# Reading a minibinder's interface with a protein tyrosine phosphatase

The starting design is a 73-residue minibinder that lays four strands against helices of its target, a protein tyrosine phosphatase from Bacteroidota.

Starting design: MLKIRMKREDDENYVIFSVQIENEDGTYRRVFIAFEKKDGYYEILRLFRLNGKKLSEKEIEEIEKEALKELKQ

Target: MKKILVLCTGNSCRSQILEGWLKALSNGDYLVFSAGVEAHGINKDAVYYMNEAGIDLSNHTSDLIEKYYDVKFDLFVTVCDSAKESCPIVPNSAKVLHRNIDDPSKAQDKPSAFIRAILELKKLAEELDQIIRN

Co-folded model of the target and the binder:
């Protein structure tokens, strides 16, 4: 069974949102994990707005990338803004996709930022679902 | 009839309306309604409630109707 690892800096917002979308699309056909270089728990606004989008994140955990060091992944996805933050480093031999996504937890208008991130990450999840099923 | 104000914002994939609803008691509810851009048409995606009270089915229908009118602008 194929495995995808979704990464952002804190594993609180962007990677959690993307994990939620991917799990819903997967329908159990592949395994989805998320992690970060920091792990401070899932953001409550991420939980709230994803619930408004129909996806329950309440049981998600925030994990450090080191938790998965011994796991072989078929796809790595980084969702951070490399111009504004340190993005996770992944193995050179891995299949990797990267998308620059602003951290909605740092925005001035957080509701707007979360909704935009959720929709942008939904489009990314649809693309990734096609890639991993291929 | 709801007292509503809408602000439209477009990006590559979506049209998003920020909707402010003024209640009779002077309080506010805020929602976002998103449409996906398709080839030659728009598809309604979802309404997000930001704060305040829940919306009735009739209120949702009115907000959707007003957003559709604004899309034709």
């Amino acid at each position: 069974m194929k495995k995808i690892l979704v990464l952002c800096t804190g594993n609180s917002c962007r990677s959690q949102i993307l994990e939620g979308w991917l799990k819903a699309l997967s329908n159990g056909d592949y395994l989805v994990f998320s992690a970060g270089v920091e792990a401070h728990g899932i953001n409550k606004d991420a939980v709230y707005y994803m619930n408004e989008a129909g996806i329950d994140l309440s049981n998600h955990t925030s994990d450090l990338i080191e938790k998965y060091y011994d796991v072989k992944f078929d796809l790595f996805v980084t969702v951070c803004d490399s111009a504004k933050e340190s993005c996770p480093i992944v193995p050179n031999s891995a299949k990797v996709l990267h998308r620059n996504i602003d951290d909605p937890s740092k925005a001035q208008d957080k509701p707007s930022a979360f909704i935009r991130a959720i929709l942008e990450l939904k489009k990314l999840a649809e693309e990734l679902d096609q890639i991993i099923r291929n | 009839m709801l007292k509503i104000r809408m602000k439209r914002e477009d990006d590559e994939n979506y049209v998003i309306f920020s909707v402010q609803i003024e209640n009779e008691d002077g309080t506010y509810r805020r929602v976002f309604i998103a449409f996906e851009k398709k080839d030659g048409y728009y598809e309604i995606l979802r309404l997000f409630r930001l704060n305040g009270k829940k919306l009735s089915e009739k209120e949702i229908e009115e907000i959707e109707k007003e957003a559709l009118k604004e899309l034709k602008q």

All structures here are computed, so every effect on binding is a prediction rather than a measurement.

The binder's Tyr14, Ile16, Phe32 and Leu50 rest along the target helix spanning Pro111 to Lys123, where binder Glu9 and Glu36 pair with Arg116 and Lys123, respectively. The binder's fourth strand meets a second helical patch, around target Tyr48, Glu52 and Ala53. Each mutant is made from the best design so far, called the template, and compared with it.

## The sheet against the target's helices

What do F32L and E36I do together? They are predicted to diminish binding sharply. In the template, Phe32 lies against target Ser112 and Ile115, and Glu36 offers Lys123 a charge that isoleucine lacks. The mutant cannot be placed reliably, so its new contacts are unknown.

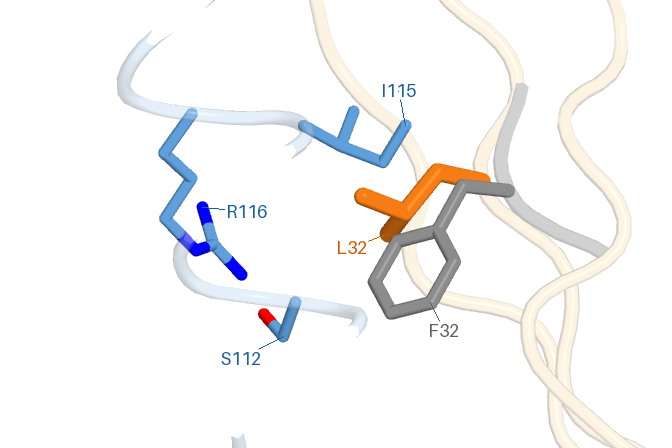
F32L beside target Ser112, Ile115 and Arg116, with the old side chain gray, the new one orange and target residues blue. Only one of the repeated predictions is pictured each time, with dashes for its possible hydrogen bonds; the discussion ignores those that don't recur across predictions.

How does F32L fare with Y14F and A34I? The calculation strongly disfavors this mutant and finds no dependable binding arrangement. Binder position 14 gives up the hydroxyl suited to bonding with target Leu119's backbone, while Ala34, which only grazes that leucine, gains bulk.

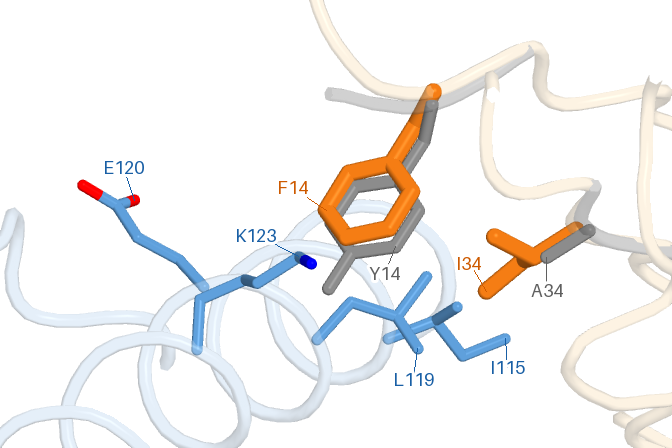
Y14F and A34I, overlaid on the template's pose, near target Ile115, Leu119 and Lys123.

What if F32L accompanies E9Y? The pair underperforms badly in silico, again with an uncertain pose. Tyrosine cannot reproduce Glu9's salt bridge to target Arg116, though the shared F32L could also be responsible.

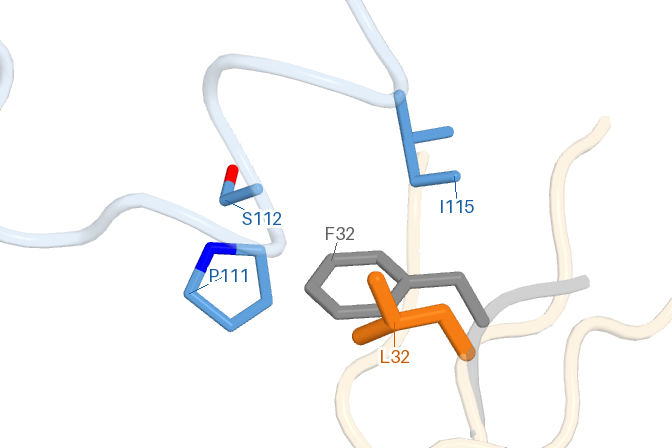
F32L near target Pro111, Ser112 and Ile115.

What does Y14E do alone? It is predicted to be highly deleterious. Tyr14 covers target Leu119 and Lys123, and a short, charged side chain probably suits their hydrocarbon surfaces poorly, although no trustworthy pose confirms this.

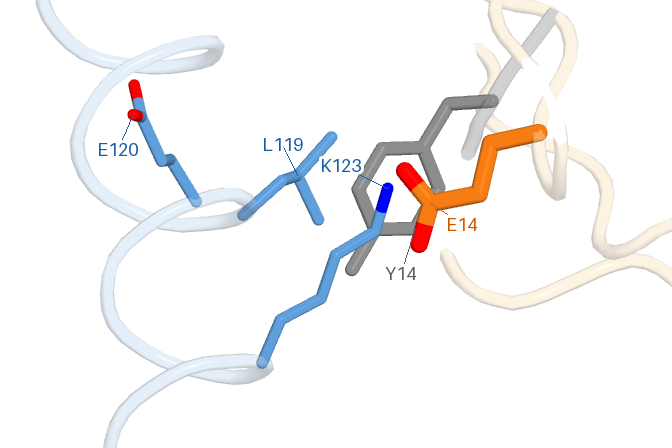
Y14E near target Leu119, Glu120 and Lys123.

How do E36A and L50K compare with the template? They are disfavored by the calculation. One removes the acid paired with target Lys123, and the other puts a charge where leucine meets target Pro111. The resulting complex is too uncertain to interpret.

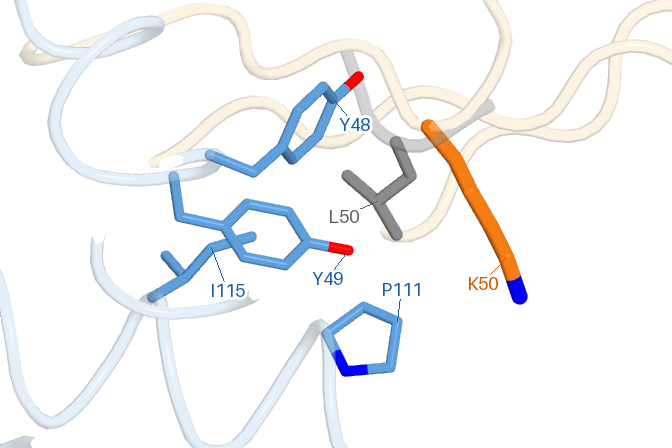
L50K among target Tyr48, Tyr49, Pro111 and Ile115.

What follows from E9Q, E36D and F48Y? Predicted binding diminishes, and the docking is unresolved. One salt-bridging acid is neutralized, another is shortened, and the ring lying on target Glu52, Ala53 and Ile115 gains a hydroxyl. Any of these could matter.

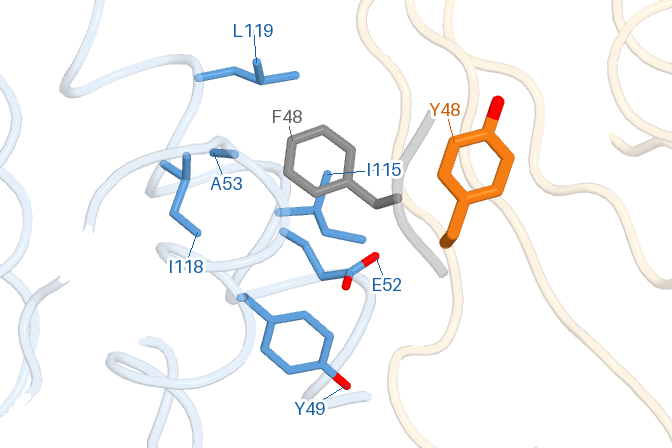
F48Y, overlaid on the template's pose, near target Glu52, Ala53 and Ile115.

What about N13Q, Y14I and R46Y? This mutant underperforms in silico, without a well-defined placement. It alters both Asn13 and Tyr14, which touch target Lys123, and replaces the flexible arginine at target Ala53 with a rigid ring.

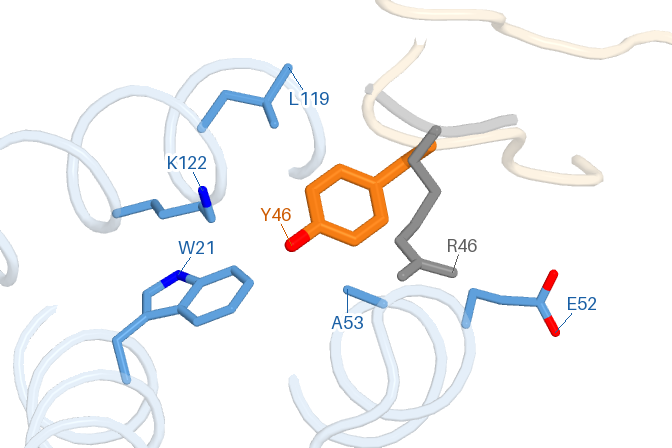
R46Y near target Trp21, Ala53 and Lys122.

How are Y14L and F32M received? They are predicted to be deleterious. Both positions stay hydrophobic but lose their rings, suggesting that shape matters along the helix bearing target Ile115 and Leu119. No reliable pose is available to check that inference.

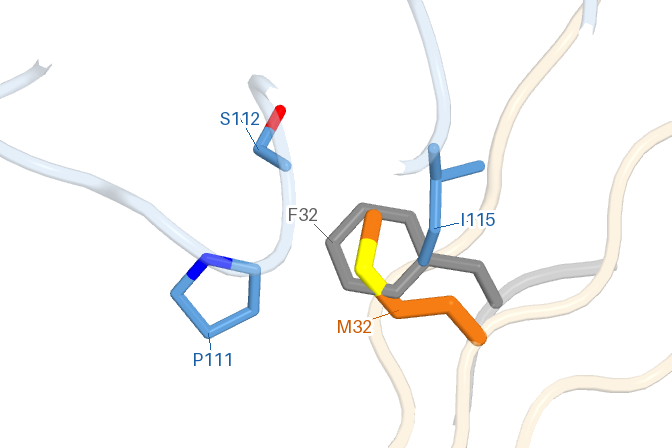
F32M beside target Pro111, Ser112 and Ile115.

## The fourth strand and its adjoining loop

What is the effect of L50V? It is predicted to boost binding greatly and becomes the template. Valine touches target Pro111 just as leucine does, but hydrogen bonds appear nearby, from binder Arg46 to target Ala53's backbone and from binder Gly52's backbone to target Tyr48. The smaller side chain may let this edge settle closer.

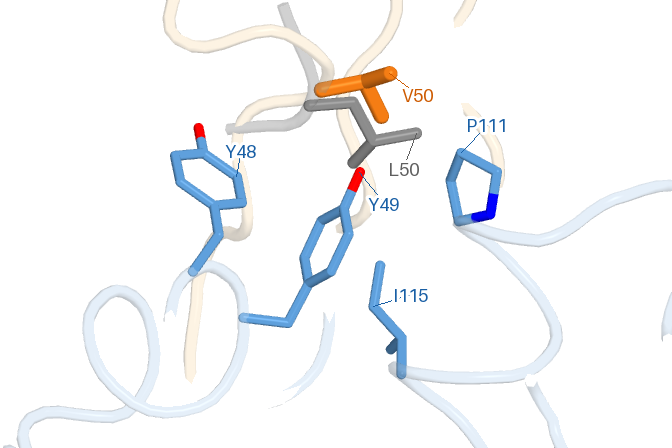
L50V among target Tyr48, Tyr49, Pro111 and Ile115.

What happens with L45F and E64K? The calculation favors them, and both are carried forward. Leu45 only brushes target Leu119 and Lys122, whereas phenylalanine presses against both and reaches target Trp21. That added coverage is the likelier cause, since position 64, on the binder's helix, makes no lasting contact either way.

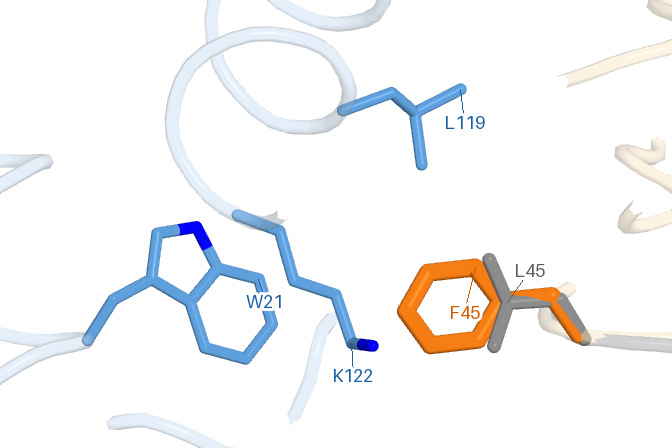
L45F beside target Trp21, Leu119 and Lys122.

How do R46W and G52L fare? They are predicted to be strongly deleterious. The hydrogen bonds to target Ala53 and Tyr48 from these positions disappear, although Leu52 still touches the tyrosine. Trp46 takes over target Leu119 and Lys122 while binder Phe45 loses them, suggesting that the rings compete for one surface.

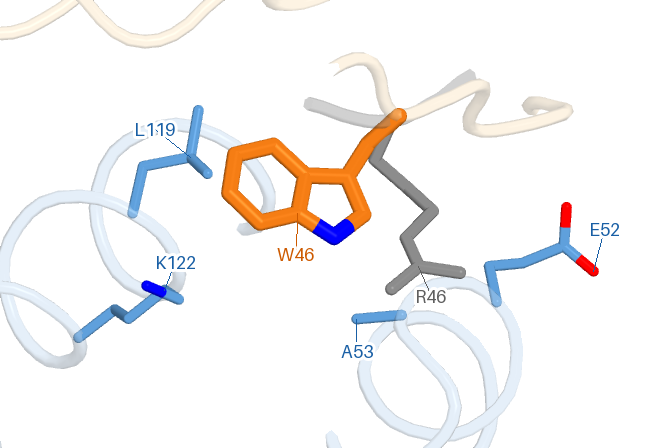
R46W near target Glu52, Ala53, Leu119 and Lys122.

What comes of F32V with R49Y? The mutant falls far below the template in silico. Valine keeps target Ile115 but misses Pro111 and Ser112. Binder Tyr49 preserves the backbone hydrogen bonds but loses arginine's packing and salt bridge with target Glu52. New contacts from binder Arg30 and Ala34 apparently do not compensate.

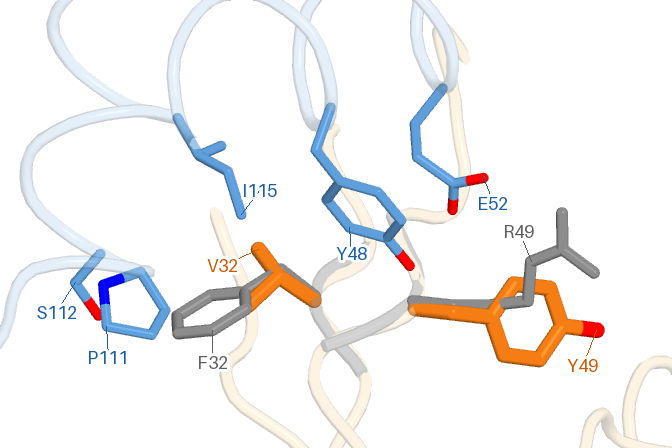
R49Y and F32V with target Tyr48, Glu52, Pro111 and Ile115.

## Across the sheet and its loops

What do Y14F, N51E and K53A bring? They are predicted to be beneficial, and all three enter the template. Phe14 stays against target Leu119 and Lys123 without tyrosine's hydrogen bond, so that bond seems dispensable. Binder position 51 still only skims target Tyr48 and Tyr49, and position 53 has no steady partner. The contacts do not explain the gain.

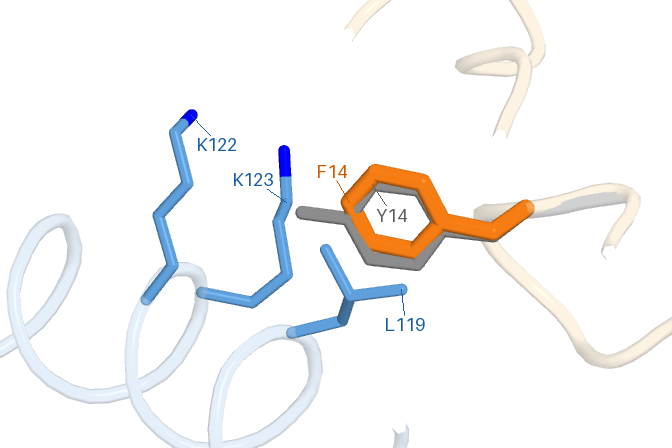
Y14F beside target Leu119, Lys122 and Lys123.

What if R49A is paired with the reversion V50L? The calculation strongly disfavors the pair. Alanine loses the salt bridge, packing and backbone hydrogen bond with target Glu52. Leucine adds contact with target Ile115, yet the earlier isolated comparison favors valine, so both mutations may contribute.

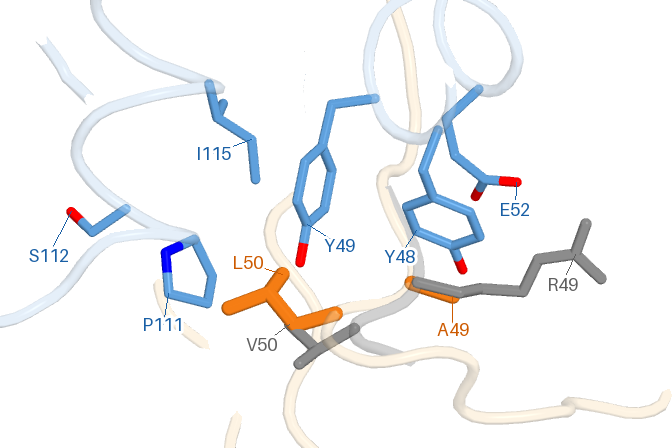
R49A and V50L with target Tyr48, Glu52, Pro111 and Ile115.

How does F32R do alongside R46W? Together they are predicted to diminish binding severely. Arg32 gains a salt bridge to target Asp109 and a hydrogen bond to Ser112, but leaves Pro111, and binder Arg30 loses its own bridge to Asp109. Trp46 bonds to the backbone of target Glu52 instead of Ala53, and binder Ile16 parts from Leu119. The new polar contacts seem a poor exchange for packing.

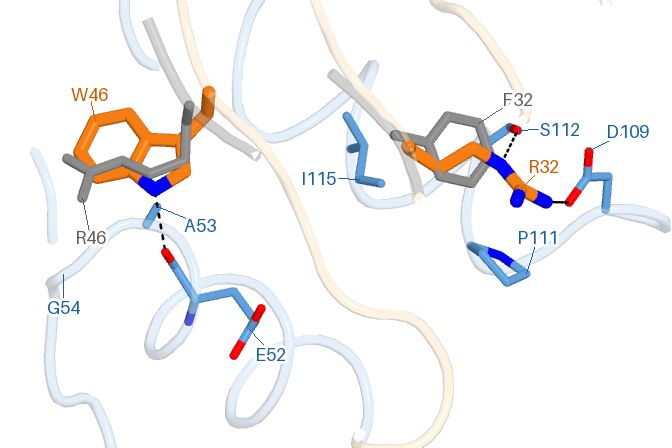
F32R and R46W with target Glu52, Ala53, Asp109 and Ser112.

What results from D25K and F32L? The mutant underperforms in silico. Binder position 25 has no persistent contact before or after, while Leu32 keeps target Ser112 and Ile115 but loses Pro111. This points to the reach of phenylalanine's ring, though D25K cannot be excluded.

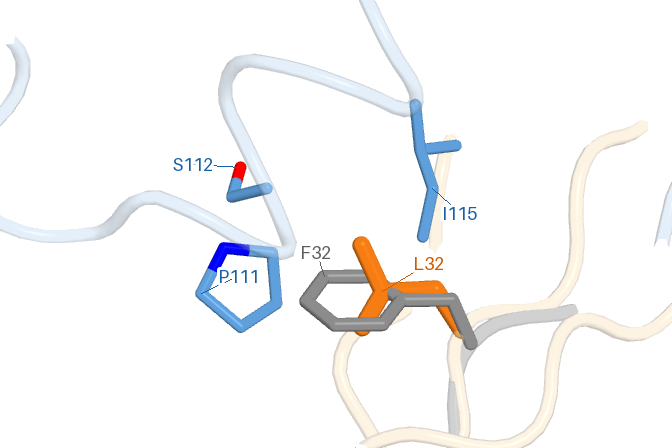
F32L beside target Pro111, Ser112 and Ile115.

Where do I16E, F32Q and F45W lead? They are heavily disfavored by the calculation. Glu16 forms a salt bridge with target Arg116 and Gln32 a hydrogen bond with Ser112, but both give up some packing. Trp45, perhaps too bulky, has no stable hold on target Trp21, Leu119 or Lys122.

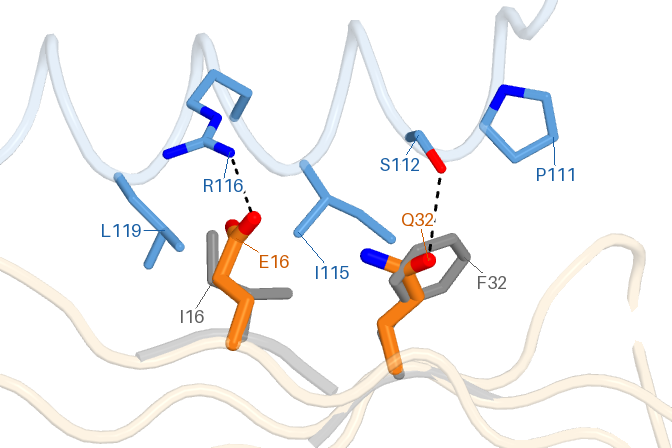
F32Q and I16E with target Ser112, Ile115, Arg116 and Leu119.

What is the outcome of V50M with E51Y? It is predicted to be deleterious. Methionine still meets target Pro111, and Tyr51 bonds to target Asp45 while leaning on Tyr48. However, binder Gly52 loses its backbone hydrogen bond and Glu9 its packing on target Arg116. Larger loop residues may shift the binder's seating.

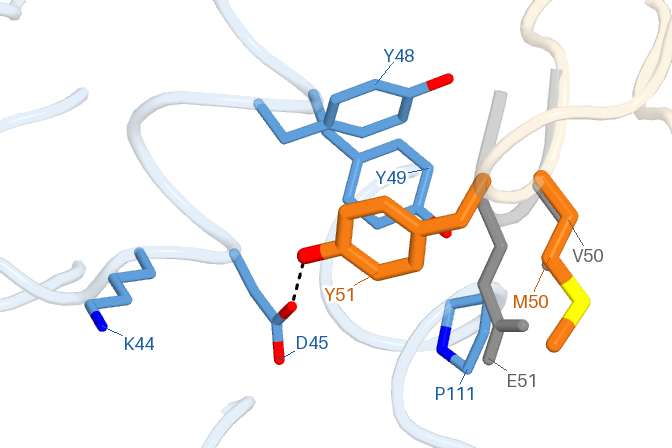
E51Y and V50M with target Asp45, Tyr48 and Pro111.

How do N13T, F14Y and F48Y perform? They underperform markedly in silico. Binder positions 13 and 48 keep their partners, but target Lys123 loses both the ring at position 14 and its salt bridge with Glu36. Burying the added hydroxyls may be costly, though no single mutation can be blamed.

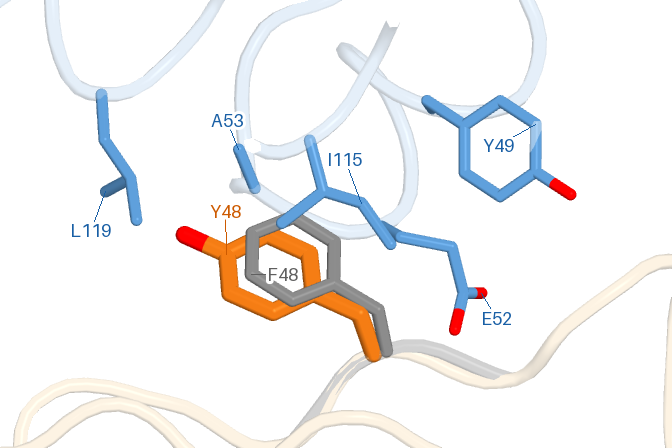
F48Y near target Glu52, Ala53 and Ile115.

## The whole interface

The best design carries Y14F, L45F, L50V, N51E, K53A and E64K. It far outperforms the starting design in silico, and its interface is modeled with confidence.

Final design: MLKIRMKREDDENFVIFSVQIENEDGTYRRVFIAFEKKDGYYEIFRLFRVEGAKLSEKEIEEIKKEALKELKQ

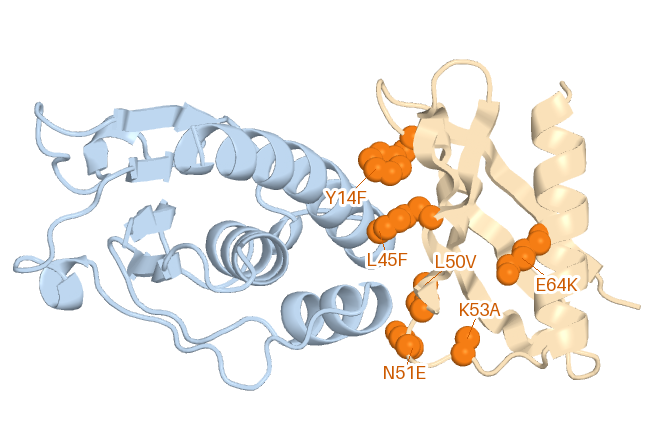
The final complex, with the target pale blue, the binder pale orange and side chains that differ from the start as orange spheres.

The predictions favor a hydrophobic face built on phenylalanines. Binder Phe14 covers target Leu119 and Lys123, Phe32 spans Pro111, Ser112 and Ile115, Phe45 reaches Trp21, Leu119 and Lys122, and Phe48 links Glu52 and Ala53 to Ile115. Binder Ile16 adds packing on Leu119, and a compact valine at position 50, the only improvement traced to a single mutation, sits on Pro111.

Around that face, they favor complementary charges: binder Glu9 and Glu36 opposite target Arg116 and Lys123, and binder Arg30 and Arg49 opposite Asp109 and Glu52. Hydrogen bonds from binder Arg46, Arg49 and Gly52 secure the edge.

They disfavor an acid at binder position 14 and larger residues at 50. Judging from combined mutations, they also argue against removing the ring at 32, placing tryptophan at 45 or 46, adding a hydroxyl at 48, and giving up the salt bridges.